Target, acyl-coenzyme A thioesterase 13 from Spiruromorpha: MANKSLIYLKKMFRDFEGTKDFAYCVRNCVINKATEDGHVEIELKVADEHLNPSGTIHGGFTATLVNIVSTAAVLASGRPTGGRSVDLSISYQSVAKPGETIIAESTVRKTTRNLAFINTKVYRKIDNMSIATGQDTKTFLPVE

Starting design, a 64-residue minibinder: SEEIIVRRKARALIPIGSRVDLAGQVGATLHVTRVSEDVFDVRVRTPDRDVLVRVIVIDEPDDN

Structure prediction before any mutation:
Amino acid sequence: MANKSLIYLKKMFRDFEGTKDFAYCVRNCVINKATEDGHVEIELKVADEHLNPSGTIHGGFTATLVNIVSTAAVLASGRPTGGRSVDLSISYQSVAKPGETIIAESTVRKTTRNLAFINTKVYRKIDNMSIATGQDTKTFLPVE
Amino acid sequence: SEEIIVRRKARALIPIGSRVDLAGQVGATLHVTRVSEDVFDVRVRTPDRDVLVRVIVIDEPDDN
């Protein structure tokens, strides 16, 4: 049943409403897909709390979103933890404005015993305009 | 070669480069490398800037 990972992740994202860390900023997202091979798609309406002083989506928020959804994809793939990022790269290609709905879609490209490699796309829902792309490498080994 | 301190319990998105969102510009790239459990090197490049910042994440002390 493709919904086991989805049910688990929906509960995890709902729990973000009670958190006091960076994940609070994505508490209102909706999870559209989560598959057991590590594909997660979420959507989120851009709100005032997500903006930079110029009134567009903050690049730091986008990076936080990429990291969170990448972690969710690793969990969806059946790992006991989401791992810890050791290398994250993001290219910013367009801005998003308040009221626009964005999609973040993370895919686990490969796992080894100690590593996971995840690609993320962030795009505007109405027309699929690309906002950002990211690559995340996660370790499952202890970090000093 | 700047350092910034980020509190884990803060709910704010602390932008790299303080109040200026360099990473939100079209054409920007962000590269984060973990140095240790709570220390990261963060590089933001735009067409006209190249900023490298060390980010140190700390926990706030307990309230008494």

The site combined an exposed target strand, R84 to Y92, with a neighboring helical surface that included F22, G60, A63, T64 and I68, bordered by loop residues such as D21 and H58. The binder's second strand paired with the target strand through backbone hydrogen bonds, and its helix lay near target F22. All structures and outcomes here were computed, with each verdict coming from a prediction of the interface and none from an experiment.

The first candidate combined A12G, A28L and R34S. Binder A12 had grazed target F22, A28 had paired with and rested on target Y92, and R34 had contacted target R84, S85, V86 and V143. The candidate was predicted to bind far worse. No reliable pose emerged, so the loss could not be traced to a particular contact or replacement.

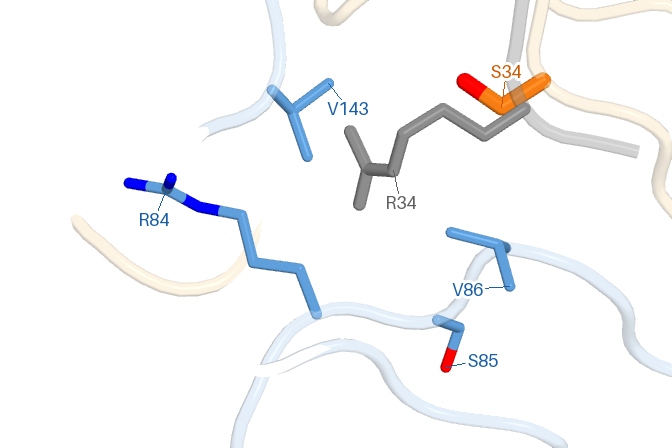
R34S laid onto the earlier pose, with the old side chain gray, the new one orange and target R84, S85, V86 and V143 blue. Each close-up shows one of several predicted models, with close polar atoms joined by dashes; the description keeps to bonds found in a majority of the models.

R11A shortened a helix arginine that only brushed target T19. It was computed to be neutral. The alanine had no steady target contact, and the arginine had probably contributed little in this pose.

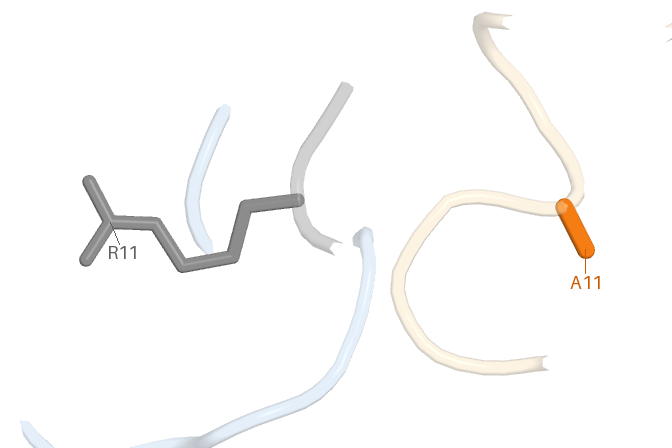
R11A, with the old binder laid onto the new pose and no target residue close enough to draw.

S36Q lengthened a strand residue that lightly touched target V143 and E144. Predicted binding stayed about the same. Glutamine touched the same residues just as lightly, suggesting that this edge of the site had little use for a longer polar group.

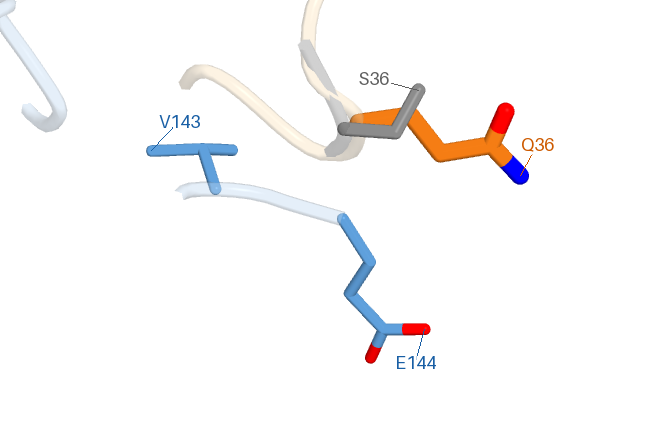
S36Q beside target V143 and E144.

R11D reversed the charge of the arginine near target T19. It was expected neither to help nor to hurt. The pose shifted and the aspartate found no steady partner, again implying that the starting design did not rely on this side chain.

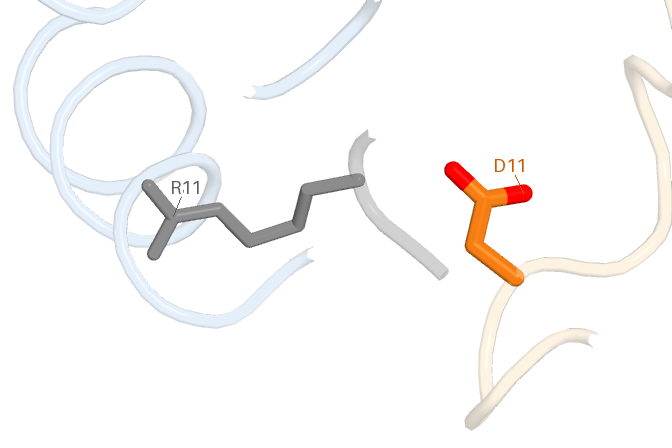
R11D, with the old binder laid onto the new pose and no target residue within drawing range.

R34W put an aromatic ring in place of the arginine lying against target R84, V86 and V143. The computed effect was negligible. Tryptophan kept the backbone hydrogen bond to target V86 and lay along S85 to L88, while binder E37 lost its salt bridge to target R84. One set of contacts seemed to have been traded for another of similar worth.

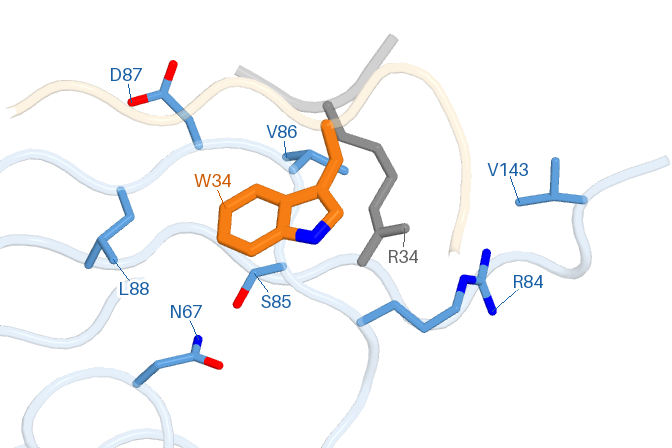
R34W with target N67, R84 to L88 and V143.

A10I, L30A and E37Q came together. Binder A10 had skimmed target F22, L30 had packed against target I90 and Y92, and E37 had formed the salt bridge with target R84. The set was computed to be unfavorable. A30 kept its backbone pairing but no longer packed on target I90, Q37 lost the salt bridge, and I10 gained nothing. Lost hydrophobic packing was a plausible cause, though no replacement was isolated.

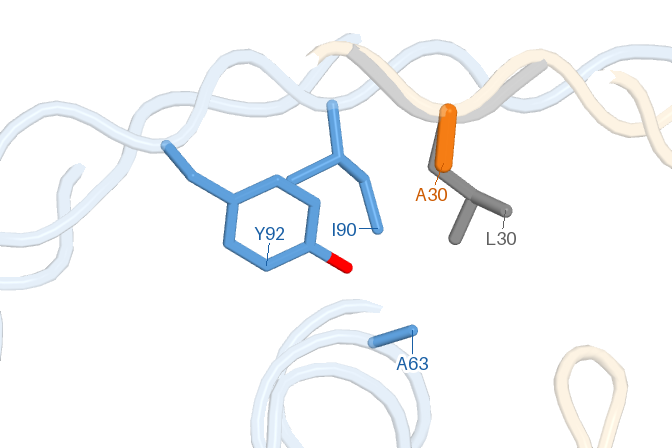
L30A with target A63, I90 and Y92.

L13V shortened a helix residue in faint contact with target G60 and T64. Predicted binding was essentially unchanged. Valine settled against target C25, G60 and F61, but binder R34 lost its packing on the like-charged target R84 while staying near it, which may have offset any gain.

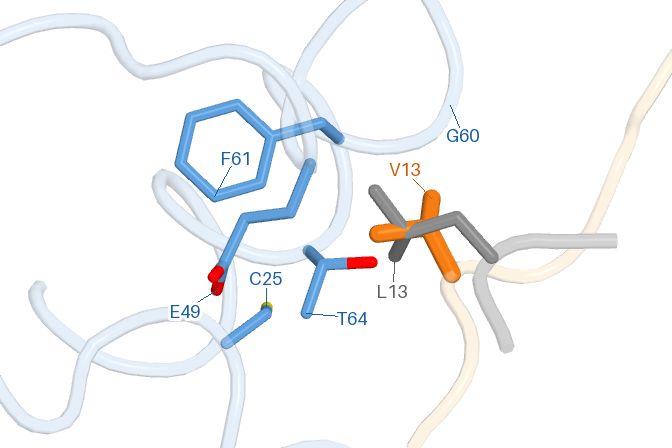
L13V among target C25, E49, G60, F61 and T64.

G17L added a side chain at a helix position with no steady target contact. This candidate was predicted to bind better and became the working design. The pose shifted, leucine packed against target A63 and L88, and binder I14 gained contacts with target D21, T64 and I68. Leucine probably filled a hydrophobic space between the target's helix and strand, outweighing the packing lost by binder V32, R34 and E37.

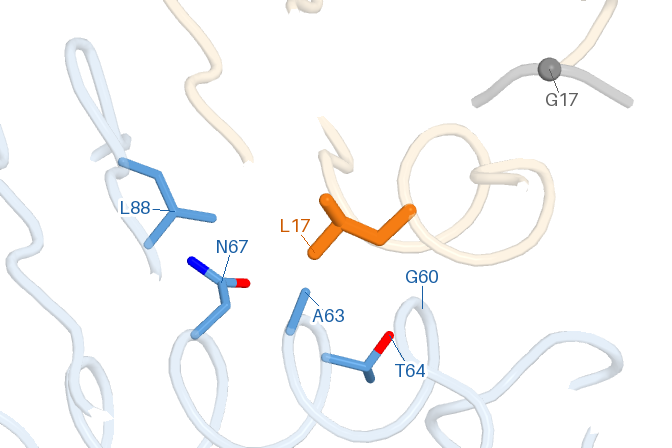
G17L, with the old binder laid onto the new pose, near target G60, A63, T64, N67 and L88.

A10E, P15A and S18A all altered the helix. Binder A10 had no steady partner, P15 had grazed target D21, and S18 had packed on target F22 and hydrogen-bonded to its backbone. The combination was computed to be favorable and was carried forward. A18 still packed on F22, while E10 and A15 made no steady contact. Elsewhere, binder R11 gained packing on target T19, and L17 on target T64. Alanine suits a helix better than proline or serine, so a steadier helix was a possible explanation, but the credit belonged to the three together.

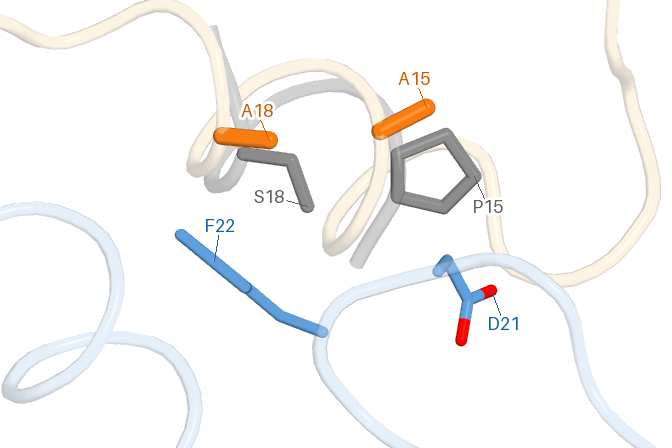
S18A and P15A near target D21 and F22.

L17P replaced the leucine resting on target A63, T64 and L88. It was expected to hurt binding. Proline sat against target G59 and G60 instead, binder R11 lost its contact with target T19 and a salt bridge it now had with target D21, and binder I14 also left D21. Proline likely lacked the reach to fill the space and may have distorted the helix.

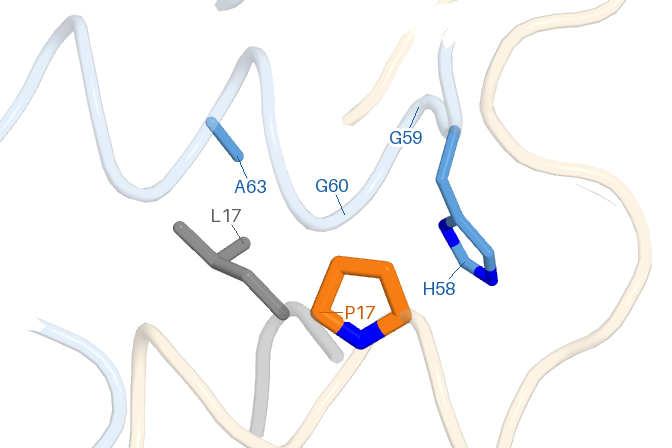
L17P, with the old binder laid onto the new pose, near target H58, G59, G60 and A63.

Another candidate carried L17G, A23G and H31R. Binder L17 had occupied the space by target A63, T64 and L88, A23 had rested on target Y92, and H31 had hydrogen-bonded to target D87 and S89. It was predicted to bind worse. R31 formed a salt bridge with D87 and kept the bond to S89, but both glycines made only glancing contacts. The new charge pair apparently could not repay the lost packing, although the individual effects were not separated.

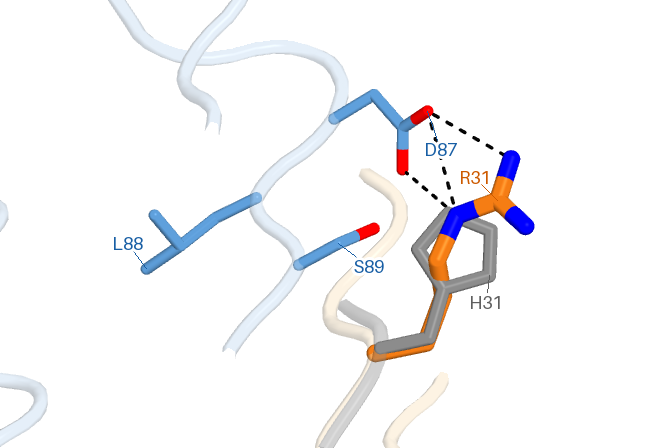
H31R against target D87, L88 and S89.

R8K, R11Y and L17K changed two arginines, both salt-bridged to target D21, and the leucine against target A63, T64 and L88. The computed result was strongly unfavorable. K8 and Y11 had no steady contacts, K17 lay against target H58, and binder I14 lost its packing on target D21, T64 and I68. Removing the salt bridges and offering a charge to a largely nonpolar space could both have contributed.

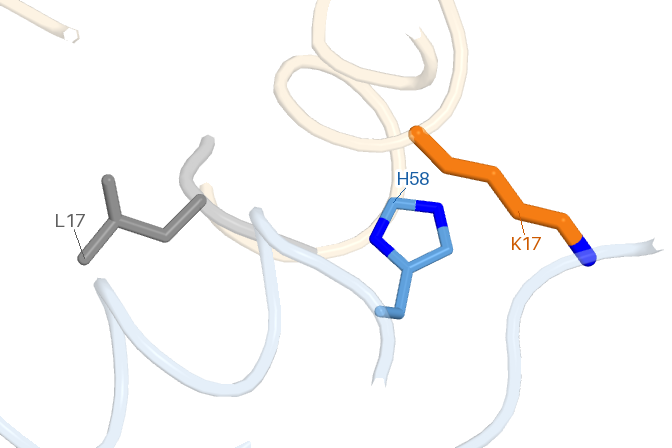
L17K, with the old binder laid onto the new pose, beside target H58.

V26A, T29S and V32I lay in or next to the pairing strand. Binder V26 had packed on target Q93 and S94, T29 had packed on target S91, and V32 had paired with the backbone of target L88. Predicted binding held about level. The two smaller residues touched the target only lightly, I32 kept the pairing, and binder A28 regained packing on target Y92. Backbone bonds probably mattered more here than these side chains.

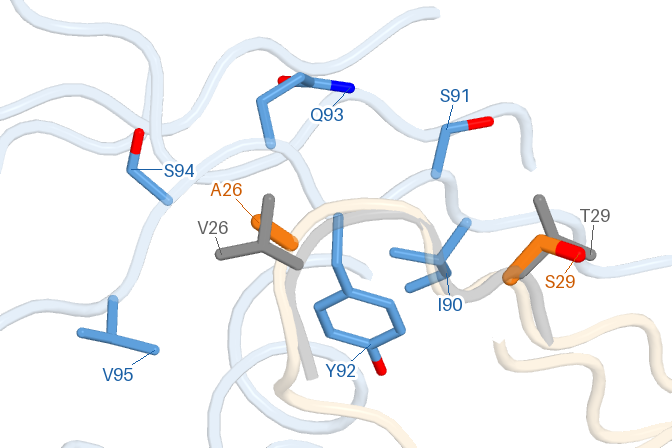
V26A and T29S along target I90 to V95.

D59L replaced an aspartate in the binder's fourth strand that had no steady target contact. It was expected to help, and the candidate became the working design. Leucine made no steady contact either, so the interface did not explain the gain. An effect on the binder's own fold was possible, since leucine suits a strand better than aspartate.

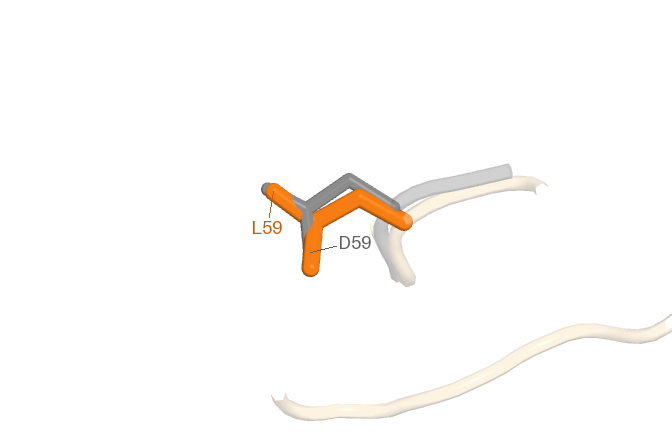
D59L, with no target residue close enough to draw.

I14L, L17F and V32I were applied together. Binder I14 had packed on target D21, F22, T64 and I68, L17 had packed on target A63, T64 and L88, and V32 had paired with L88. This candidate was predicted to bind much worse. Both new helix residues lay against target H58, with F17 also on G59 and G60, while I32 kept the pairing and packed on L88. As V32I had appeared in a neutral set, suspicion fell on the helix pair, whose shapes may have fitted poorly despite being hydrophobic.

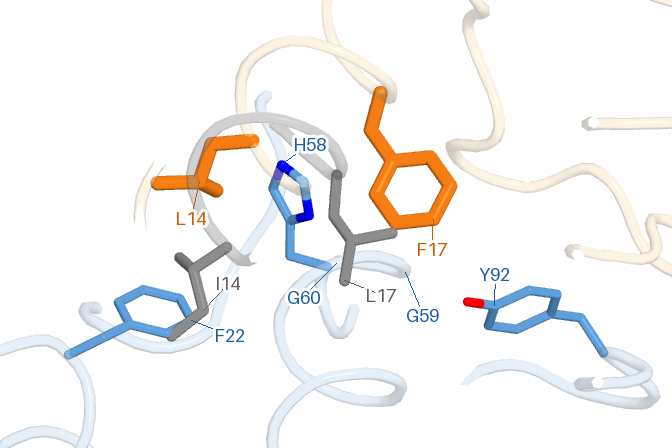
L17F and I14L, with the old binder laid onto the new pose, near target F22, H58, G59, G60 and Y92.

R11V removed the arginine salt-bridged to target D21. The replacement was computed to be highly unfavorable. Valine had no steady contact, and binder I14 came away from target D21, T64 and I68. Although R11 had been dispensable in the starting design, it now seemed to help hold the helix in its newer position. Valine's weak preference for helices may have added to the loss.

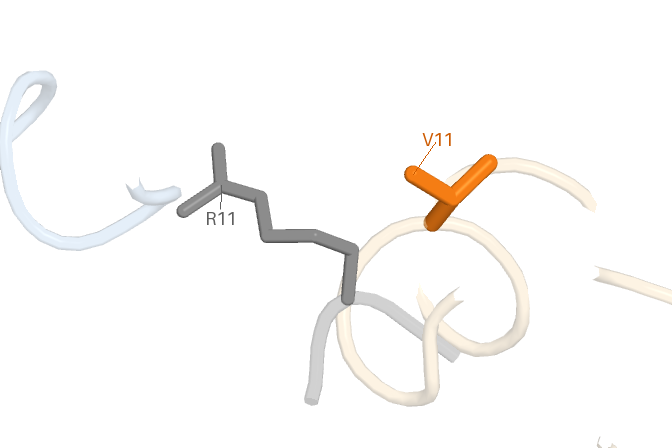
R11V, with the old binder laid onto the new pose and no target residue near enough to show.

I14T, L17F and V32Q changed the two helix residues flanking target T64 and the strand residue paired with target L88. The set was expected to hurt binding. The pose shifted, T14 only brushed target F22 and H58, and F17 lay on target H58, G59, G60 and Y92. Q32 kept its pairing, but binder A18 left target F22 and H31 lost its hydrogen bond to target D87. Scattered new contacts apparently did not make up for the displaced helix packing, though no single replacement could be blamed.

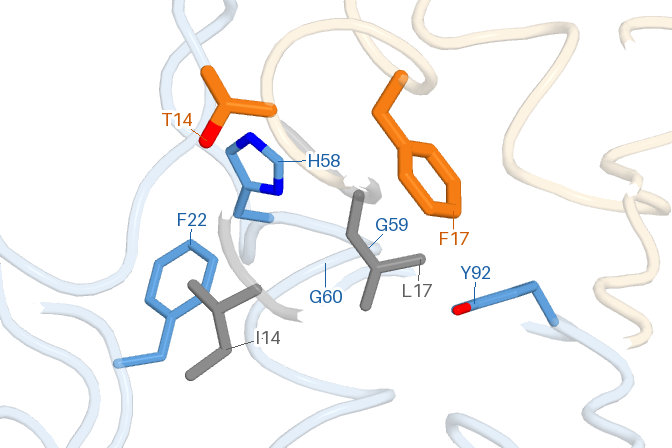
L17F and I14T, with the old binder laid onto the new pose, beside target F22, H58, G59, G60 and Y92.

The best design overall carried A10E, P15A, G17L, S18A and D59L. It had a confidently modelled interface and was predicted to bind far better than the start.

Its sequence: SEEIIVRRKERALIAILARVDLAGQVGATLHVTRVSEDVFDVRVRTPDRDVLVRVIVILEPDDN

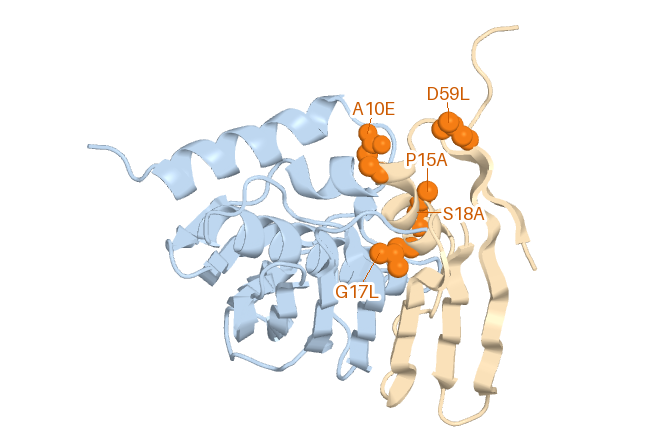
The final complex, with the target pale blue, the binder pale orange and the side chains that differ from the start as orange spheres.

The predictions favored a binder that held both the target's exposed strand and the helical surface beside it. Along the strand, binder G27, A28, L30, V32 and R34 made backbone hydrogen bonds to target Y92, I90, L88 and V86. Leucine at binder position 30 supplied packing on target I90, and histidine at 31 offered hydrogen bonds to target D87 and S89. Binder positions 26, 29, 32, 34 and 36 tolerated some variation.

On the helix, the predictions favored leucine at binder position 17 against target A63, T64 and L88, isoleucine at 14 against target F22, T64 and I68, and, once these were seated, arginine at 11 opposite target D21. Glutamate at 10 and alanine at 15 and 18 were favored as a group, and leucine at 59 for reasons the contacts left open. The choices to avoid were proline or glycine at 17 and valine at 11 in the seated helix. Lysine or phenylalanine at 17, leucine or threonine at 14 and alanine at 30 also appeared only in candidates predicted to bind worse, though always alongside other replacements.